The target is a carrier domain-containing protein from a Caulobacteraceae bacterium.

Target sequence: MDGACPQRAPGERIGGMVAELLAKKGLPPVERDQNLRDAGLASLDIVHLMLAVEDDFGLVVPQDRMTPEAFRSIAAIEALVASLA

Starting binder: SLERERAKGVMKALEWVKEELGEVFEEVMEMVEEAIEYAGEEAVLGDLGVPKKIVDILYELDEIEDPEERRRAVEEKRRELREEVDRAIERRRQ

Backbone model:
Amino acid sequence: MDGACPQRAPGERIGGMVAELLAKKGLPPVERDQNLRDAGLASLDIVHLMLAVEDDFGLVVPQDRMTPEAFRSIAAIEALVASLA
Amino acid sequence: SLERERAKGVMKALEWVKEELGEVFEEVMEMVEEAIEYAGEEAVLGDLGVPKKIVDILYELDEIEDPEERRRAVEEKRRELREEVDRAIERRRQ
């Protein structure tokens, strides 16, 4: 109930999740518009990231929005989350 | 249900990894198809959460670099999934 304290903007929360995944894989940090696959994340990492985003924001991404393009970068994921909220 | 909608999304996303995992992906998806034929689509996608389990399985297998060790892990995961499906079927009959 009180866990919704706005300590960070959605883009910063998504960036944090991406940074954690990159660090786990031993990869350098990315910029907001940087393609995550080009940065070294495998497709399975992106699927795992999708699950993490759903859990963090309490969302379910619809099938018609479940595309590689939607999860291409931190900025793309931020736009997806905004469109679902 | 939300679980079923989330499962559909996960199934869609799994197509993204198809080319990267090759035969491993096909074997894992065969497990899912087998489960659906055995227990029914609603039970597998909705009640059992098999697609979410598959993401976890694929993630674990991706960490195994040795091909022979990975094949053994695939066989172990297939057996484990079959046991979960069997238990779920038993529960539904009661």
């Amino acid at each position: 109930m009180d866990g919704a304290c706005p300590q960070r903007a959605p883009g910063e929360r998504i960036g944090g999740m991406v940074a954690e995944l990159l660090a786990k894989k031993g990869l350098p940090p990315v910029e907001r518009d940087q393609n995550l696959r080009d940065a070294g994340l495998a497709s399975l990492d992106i699927v795992h990231l999708m699950l993490a985003v759903e859990d963090d924001f309490g969302l379910v991404v619809p099938q018609d929005r479940m595309t590689p393009e939607a999860f291409r970068s931190i900025a793309a994921i931020e736009a997806l989350v905004a469109s679902l909220a | 249900s939300l679980e079923r909608e989330r499962a559909k999304g996960v199934m869609k996303a799994l197509e993204w990894v198809k080319e990267e995992l090759g035969e491993v992906f096909e074997e894992v998806m065969e497990m899912v198809e087998e489960a659906i034929e055995y227990a029914g689509e609603e039970a597998v996608l909705g009640d059992l959460g098999v697609p979410k389990k598959i993401v976890d399985i694929l993630y674990e297998l991706d960490e195994i670099e040795d091909p022979e060790e990975r094949r053994r892990a695939v066989e172990e995961k297939r057996r484990e999934l079959r046991e979960e499906v069997d238990r779920a079927i038993e529960r539904r009959r009661q």

All structures here are computer models, and every effect on binding is a prediction drawn from them, not a measurement.

The first mutant puts threonine in place of Asp62, a residue on the binder's fourth helix with no lasting contact with the target. Predicted binding is unchanged. Threonine makes no steady contact either, so the lost negative charge probably matters little here.

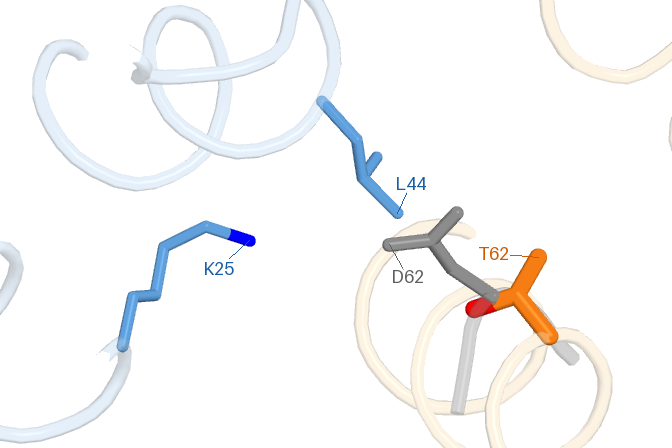
Threonine in place of Asp62 near the target's Lys25 and Leu44, with the old side chain gray, the new one orange and target residues blue. Each close-up shows one of several predicted models, with close polar atoms joined by dashes; the text counts only contacts that most of the models share.

On the same helix, isoleucine goes in place of Val55, which rests against the target's Leu51. This mutant scores level with the baseline. The larger side chain also reaches the target's Leu44 and Val47, while the binder's Trp16 loses touch with the target's Phe71. The extra hydrophobic contact brings no clear gain, and valine stays.

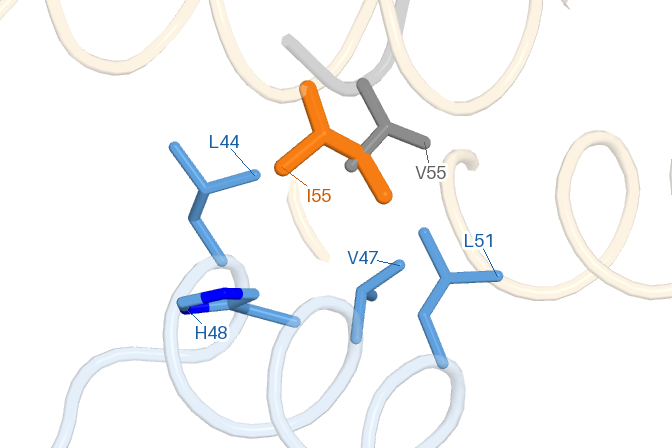
Isoleucine in place of Val55, with the target's Leu44, Val47, His48 and Leu51.

Glu20, on the binder's first helix, forms a salt bridge with the target's Arg37 and hydrogen bonds to both the side chain and backbone of its Ser43. With leucine in its place, predicted binding is weaker. Leucine holds on to neither partner. It has no charge and its side chain cannot accept hydrogen bonds, which likely explains the drop.

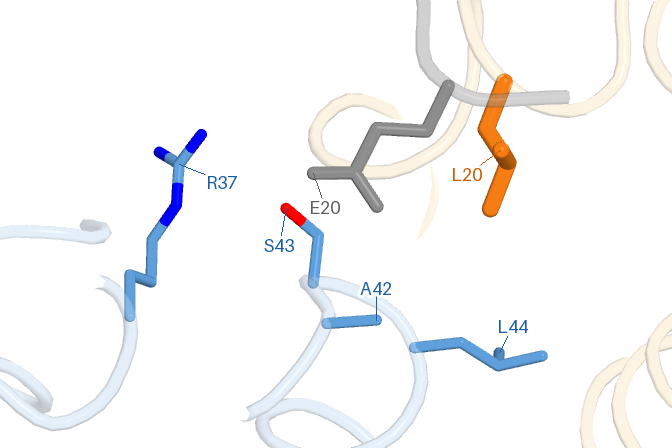
Leucine in place of Glu20, with the target's Arg37, Ala42, Ser43 and Leu44.

Next comes tyrosine in place of Trp16. This first-helix tryptophan lies against the target's Ile46, Val47, Met66, Thr67, Pro68 and Phe71, and has a backbone hydrogen bond with its Ser43. Predicted binding holds steady. The smaller ring keeps only Thr67 and Pro68, though the binder's Leu14 now meets the target's Val47. The contacts do not explain why so much can be lost at no clear cost. Tryptophan is retained.

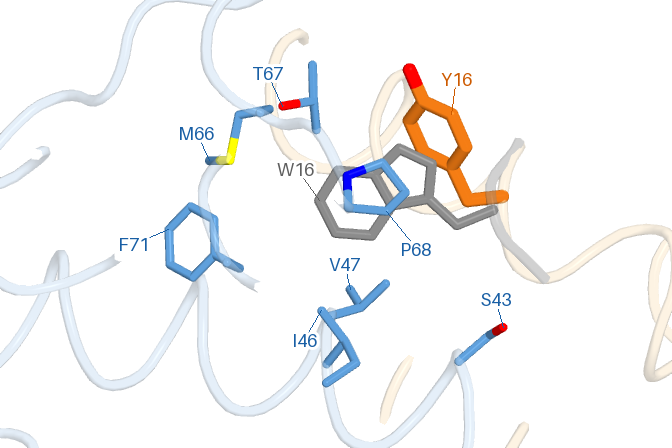
Tyrosine in place of Trp16, with target residues including Ile46, Val47, Met66, Thr67, Pro68 and Phe71.

Another mutant has phenylalanine in place of Glu42, which sits on the binder's third helix, clear of the target. It scores about the same as the baseline. The ring finds no partner, and a hydrophobic group this far from the interface presumably has little to offer.

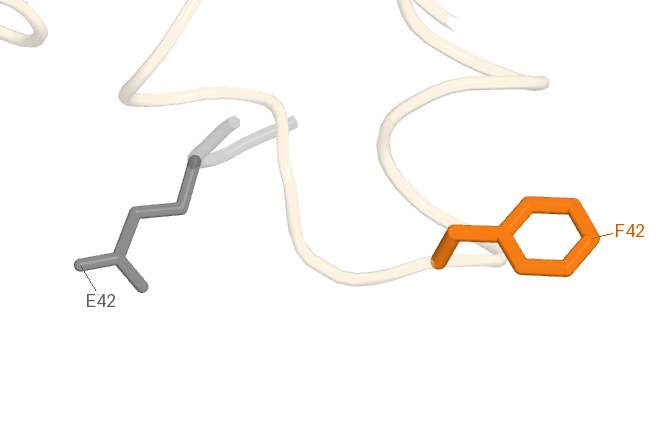
Phenylalanine in place of Glu42, with the old binder laid onto the new pose and no target residue close enough to draw.

Back on the first helix, threonine goes in place of Lys12, which leans on the target's Met66. Again, predicted binding is unchanged. Threonine keeps Met66 and both touches and hydrogen bonds to the target's Gln63, but the binder's Lys8 lets go of that glutamine. The gain and loss may simply cancel.

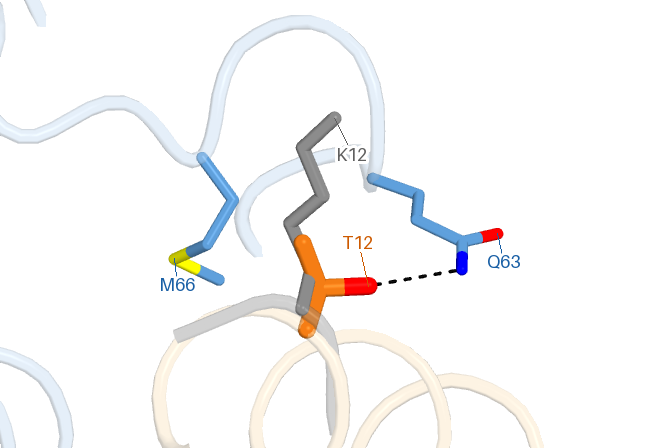
Threonine in place of Lys12, with the target's Gln63 and Met66.

Tyr59, on the binder's fourth helix, lies against the target's Leu44 and His48. Putting leucine in its place leaves predicted binding where it was. Leucine keeps Leu44 and gives up His48, suggesting that an aromatic ring is not essential here.

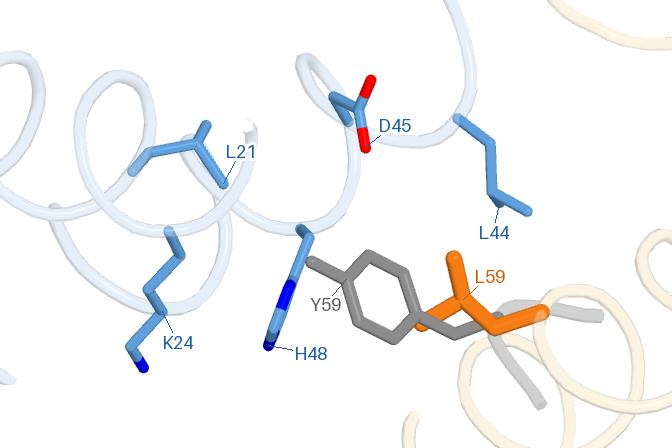
Leucine in place of Tyr59, with target residues including Leu44, Asp45 and His48.

Its neighbor Leu58 also touches the target's Leu44. With tyrosine in place of Leu58, the mutant scores below the baseline. The new ring still meets Leu44, and the binder's Tyr59 gains contact with the target's Asp45, so lost contacts are not the explanation. A bulky ring with a polar tip may fit this spot less comfortably than leucine.

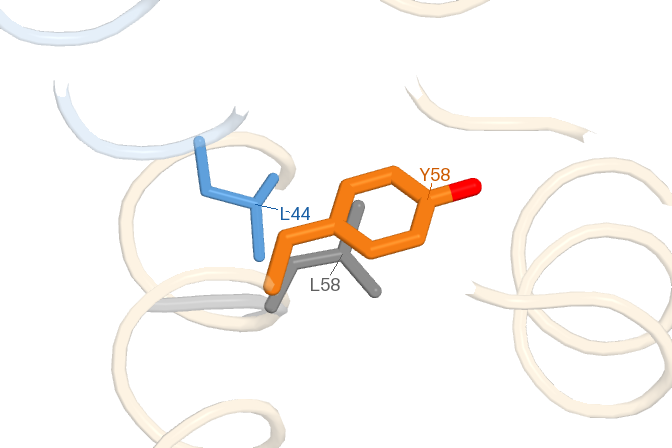
Tyrosine in place of Leu58, with the target's Leu44.

The next substitution is histidine in place of Tyr59, the residue against the target's Leu44 and His48. Predicted binding is neither stronger nor weaker. Histidine keeps Leu44 and hydrogen bonds to the target's Asp45, while the binder's Asp56 bonds to His48. These polar contacts seem to be a fair trade for tyrosine's, but no more.

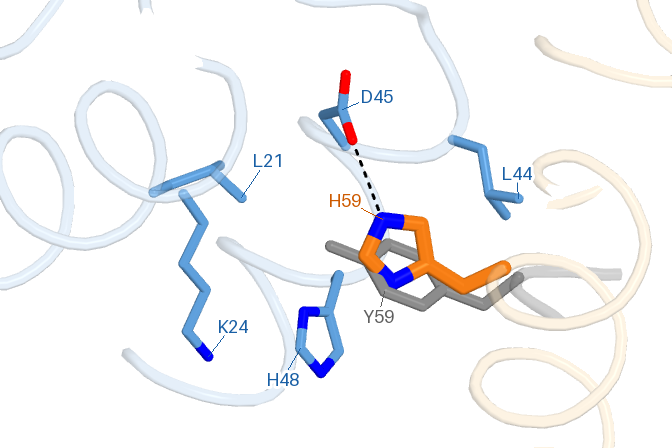
Histidine in place of Tyr59, with target residues including Leu44, Asp45 and His48.

Near the binder's N-terminus, valine goes in place of Leu2, which only grazes the target's Val60. The mutant scores on a par with the baseline. Valine brushes the same residue just as lightly, so little changes at this edge. The baseline is still the starting design.

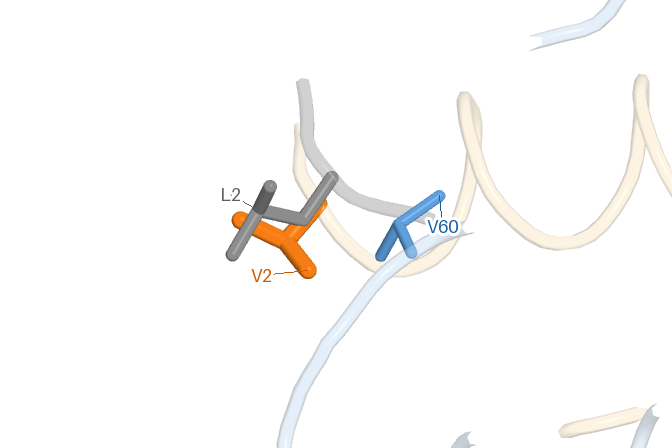
Valine in place of Leu2, with the target's Val60.

Val17, on the binder's first helix, sits against the target's Ser43 and Leu44. With threonine in its place, predicted binding is improved, and this mutant becomes the baseline. Threonine has nearly valine's shape and keeps both contacts. Nearby, the binder's Lys12 gains a hydrogen bond to the target's Gln63 backbone and Leu14 reaches its Val47, while Lys8 and Trp16 give up some packing. A hydroxyl may suit the partly polar surface around Ser43, though it makes no hydrogen bond to the target in the model.

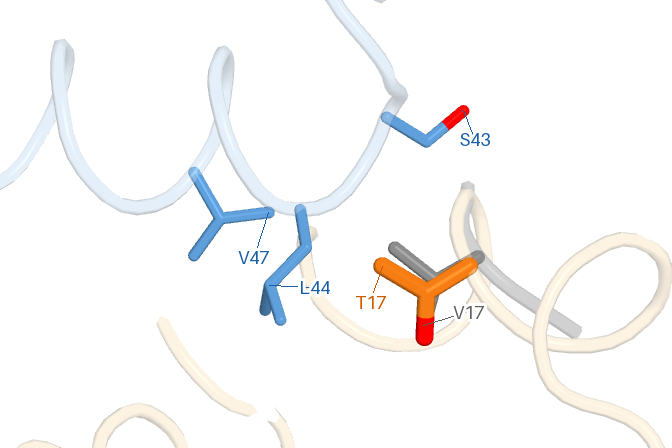
Threonine in place of Val17, with the target's Ser43, Leu44 and Val47.

In this baseline, the binder's Tyr59 touches the target's Leu44 and His48 and hydrogen bonds to its Asp45. Valine in place of Tyr59 gives weaker predicted binding. Only the Leu44 contact survives, and the binder's Val55 slips off that leucine. Leucine at position 59 also touched only Leu44, yet was tolerated on the earlier baseline. Valine's shorter reach, or its poorer fit in a helix, may make the difference.

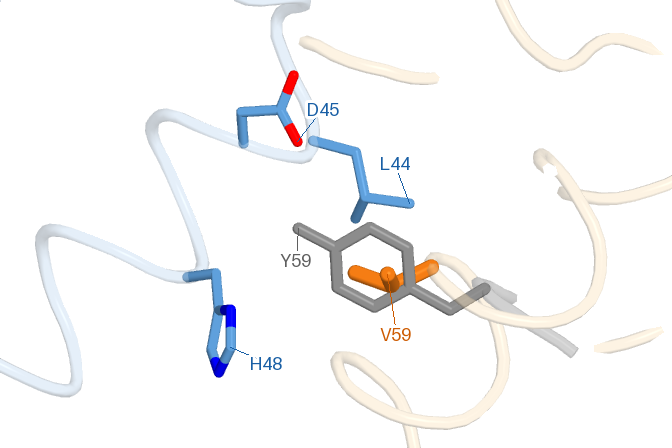
Valine in place of Tyr59, with the target's Leu44, Asp45 and His48.

The following mutant has arginine in place of Gly49, a fourth-helix residue with no steady target contact. Predicted binding is much stronger, and the substitution joins Thr17 in the baseline. Arginine makes no steady contact itself, so the effect appears indirect. The binder's Trp16 regains the target's Phe71 and Lys52 settles on its Leu51, while Val55 and Lys12 lose contacts. These shifts hardly account for so large a gain. Glycine is flexible and a poor helix former, so replacing it may steady this part of the binder.

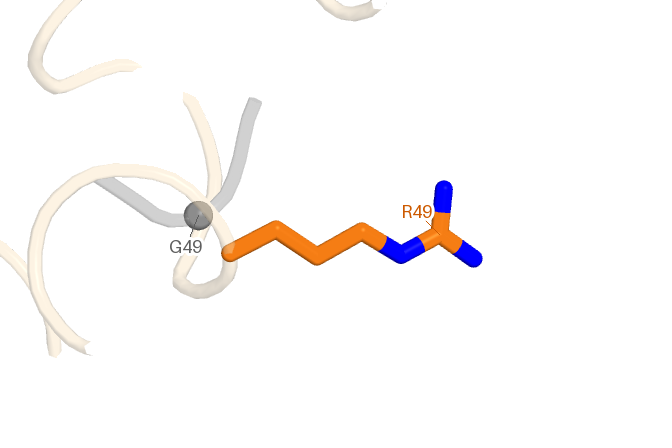
Arginine in place of Gly49, with no target residue close enough to draw.

Lysine then goes in place of Glu20, the binder's link to the target's Arg37 and Ser43. Predicted binding is reduced, and the glutamate stays. Like leucine, lysine loses the salt bridge and the hydrogen bonds, and it also brings a positive charge near an arginine. Since both neutral and positive replacements cost something, the missing carboxylate is the likely common cause.

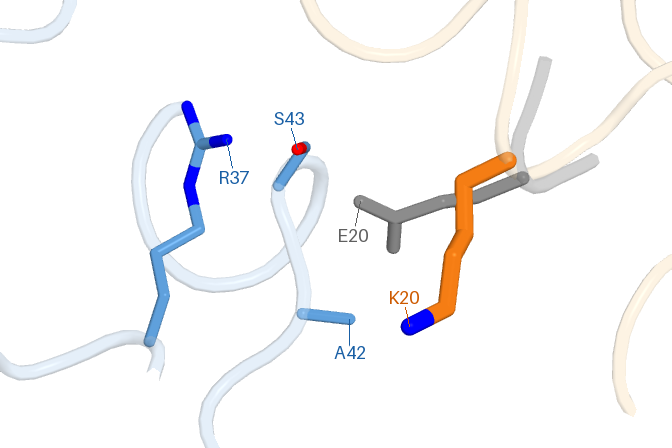
Lysine in place of Glu20, with the target's Arg37, Ala42 and Ser43.

The binder's Leu2 now rests on the target's Val60. With arginine in its place, the mutant scores even with the baseline. Arginine keeps Val60 and adds a hydrogen bond to the backbone of the target's Gly58. A bond at the rim probably competes with water and adds little, so leucine remains.

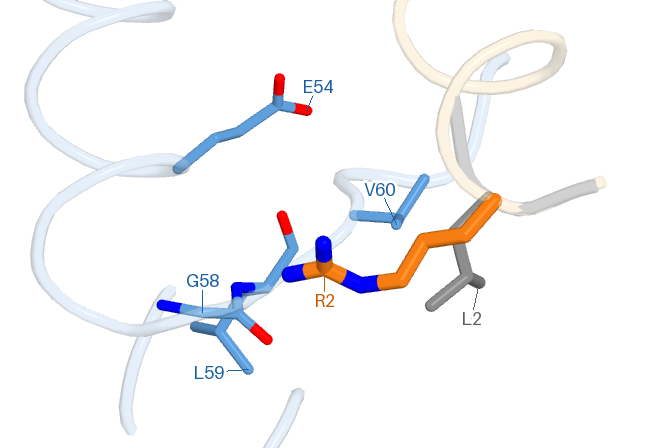
Arginine in place of Leu2, with the target's Glu54, Gly58, Leu59 and Val60.

On the binder's fourth helix, alanine goes in place of Pro51, which has no steady hold on the target. This mutant scores above the baseline and is kept. Alanine touches the target's Leu51, and the binder's Glu5 gains the target's Val60, Pro62 and Gln63 backbone, while Arg6 loses contacts, including its salt bridge to the target's Asp55. Alanine favors helices and restores the backbone NH that proline lacks, which may help seat its methyl group against the leucine.

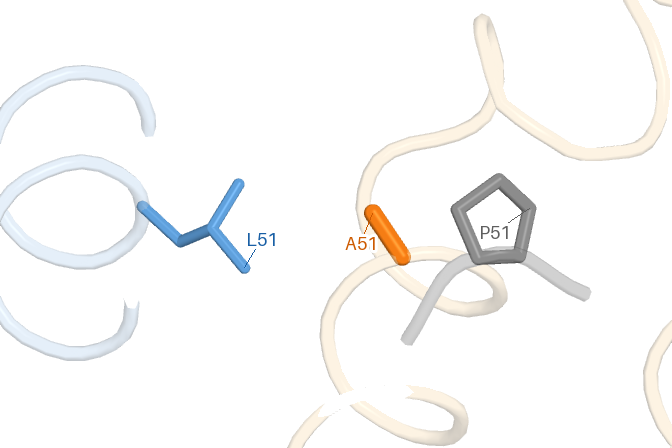
Alanine in place of the binder's Pro51, with the target's Leu51.

That mutant is the best design overall. It carries threonine in place of Val17, arginine in place of Gly49 and alanine in place of Pro51. Its predicted binding is far stronger than the starting design's, and its interface is modeled with confidence.

Final binder: SLERERAKGVMKALEWTKEELGEVFEEVMEMVEEAIEYAGEEAVLGDLRVAKKIVDILYELDEIEDPEERRRAVEEKRRELREEVDRAIERRRQ

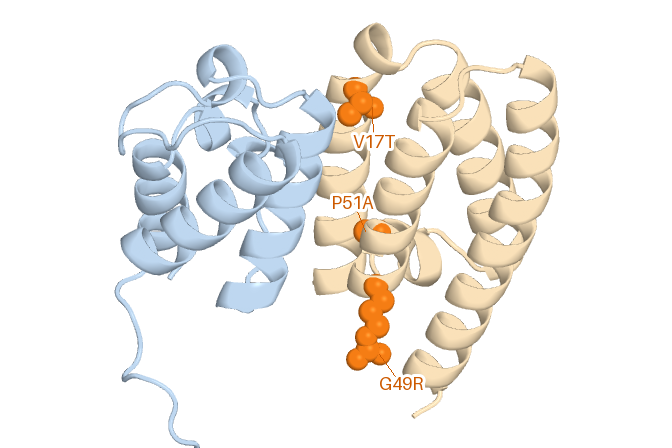
The final complex, with the target pale blue, the binder pale orange and the side chains that differ from the start as orange spheres.

For this target, the predictions favor a hydrophobic center with polar anchors around it. The binder's Ala13, Ala51, Val55, Leu58 and Tyr59 cover the target's Leu44, Val47, His48 and Leu51. Position 58 prefers leucine to tyrosine, while position 59 accepts tyrosine, leucine or histidine. An aromatic residue at position 16, tryptophan or tyrosine, meets the target around Thr67 and Pro68, and threonine suits position 17 beside the target's Ser43.

The clearest polar requirement is the binder's Glu20, facing the target's Arg37 and Ser43. Its Arg6 and Lys52 also pair with the target's Glu54 and Asp55, though neither was tested by substitution. The predictions favor arginine over glycine at position 49 and alanine over proline at position 51, plausibly for the sake of the helix. They argue against leucine or lysine at position 20, tyrosine at 58 and valine at 59, and show no clear reward for extra hydrogen bonds at the rim.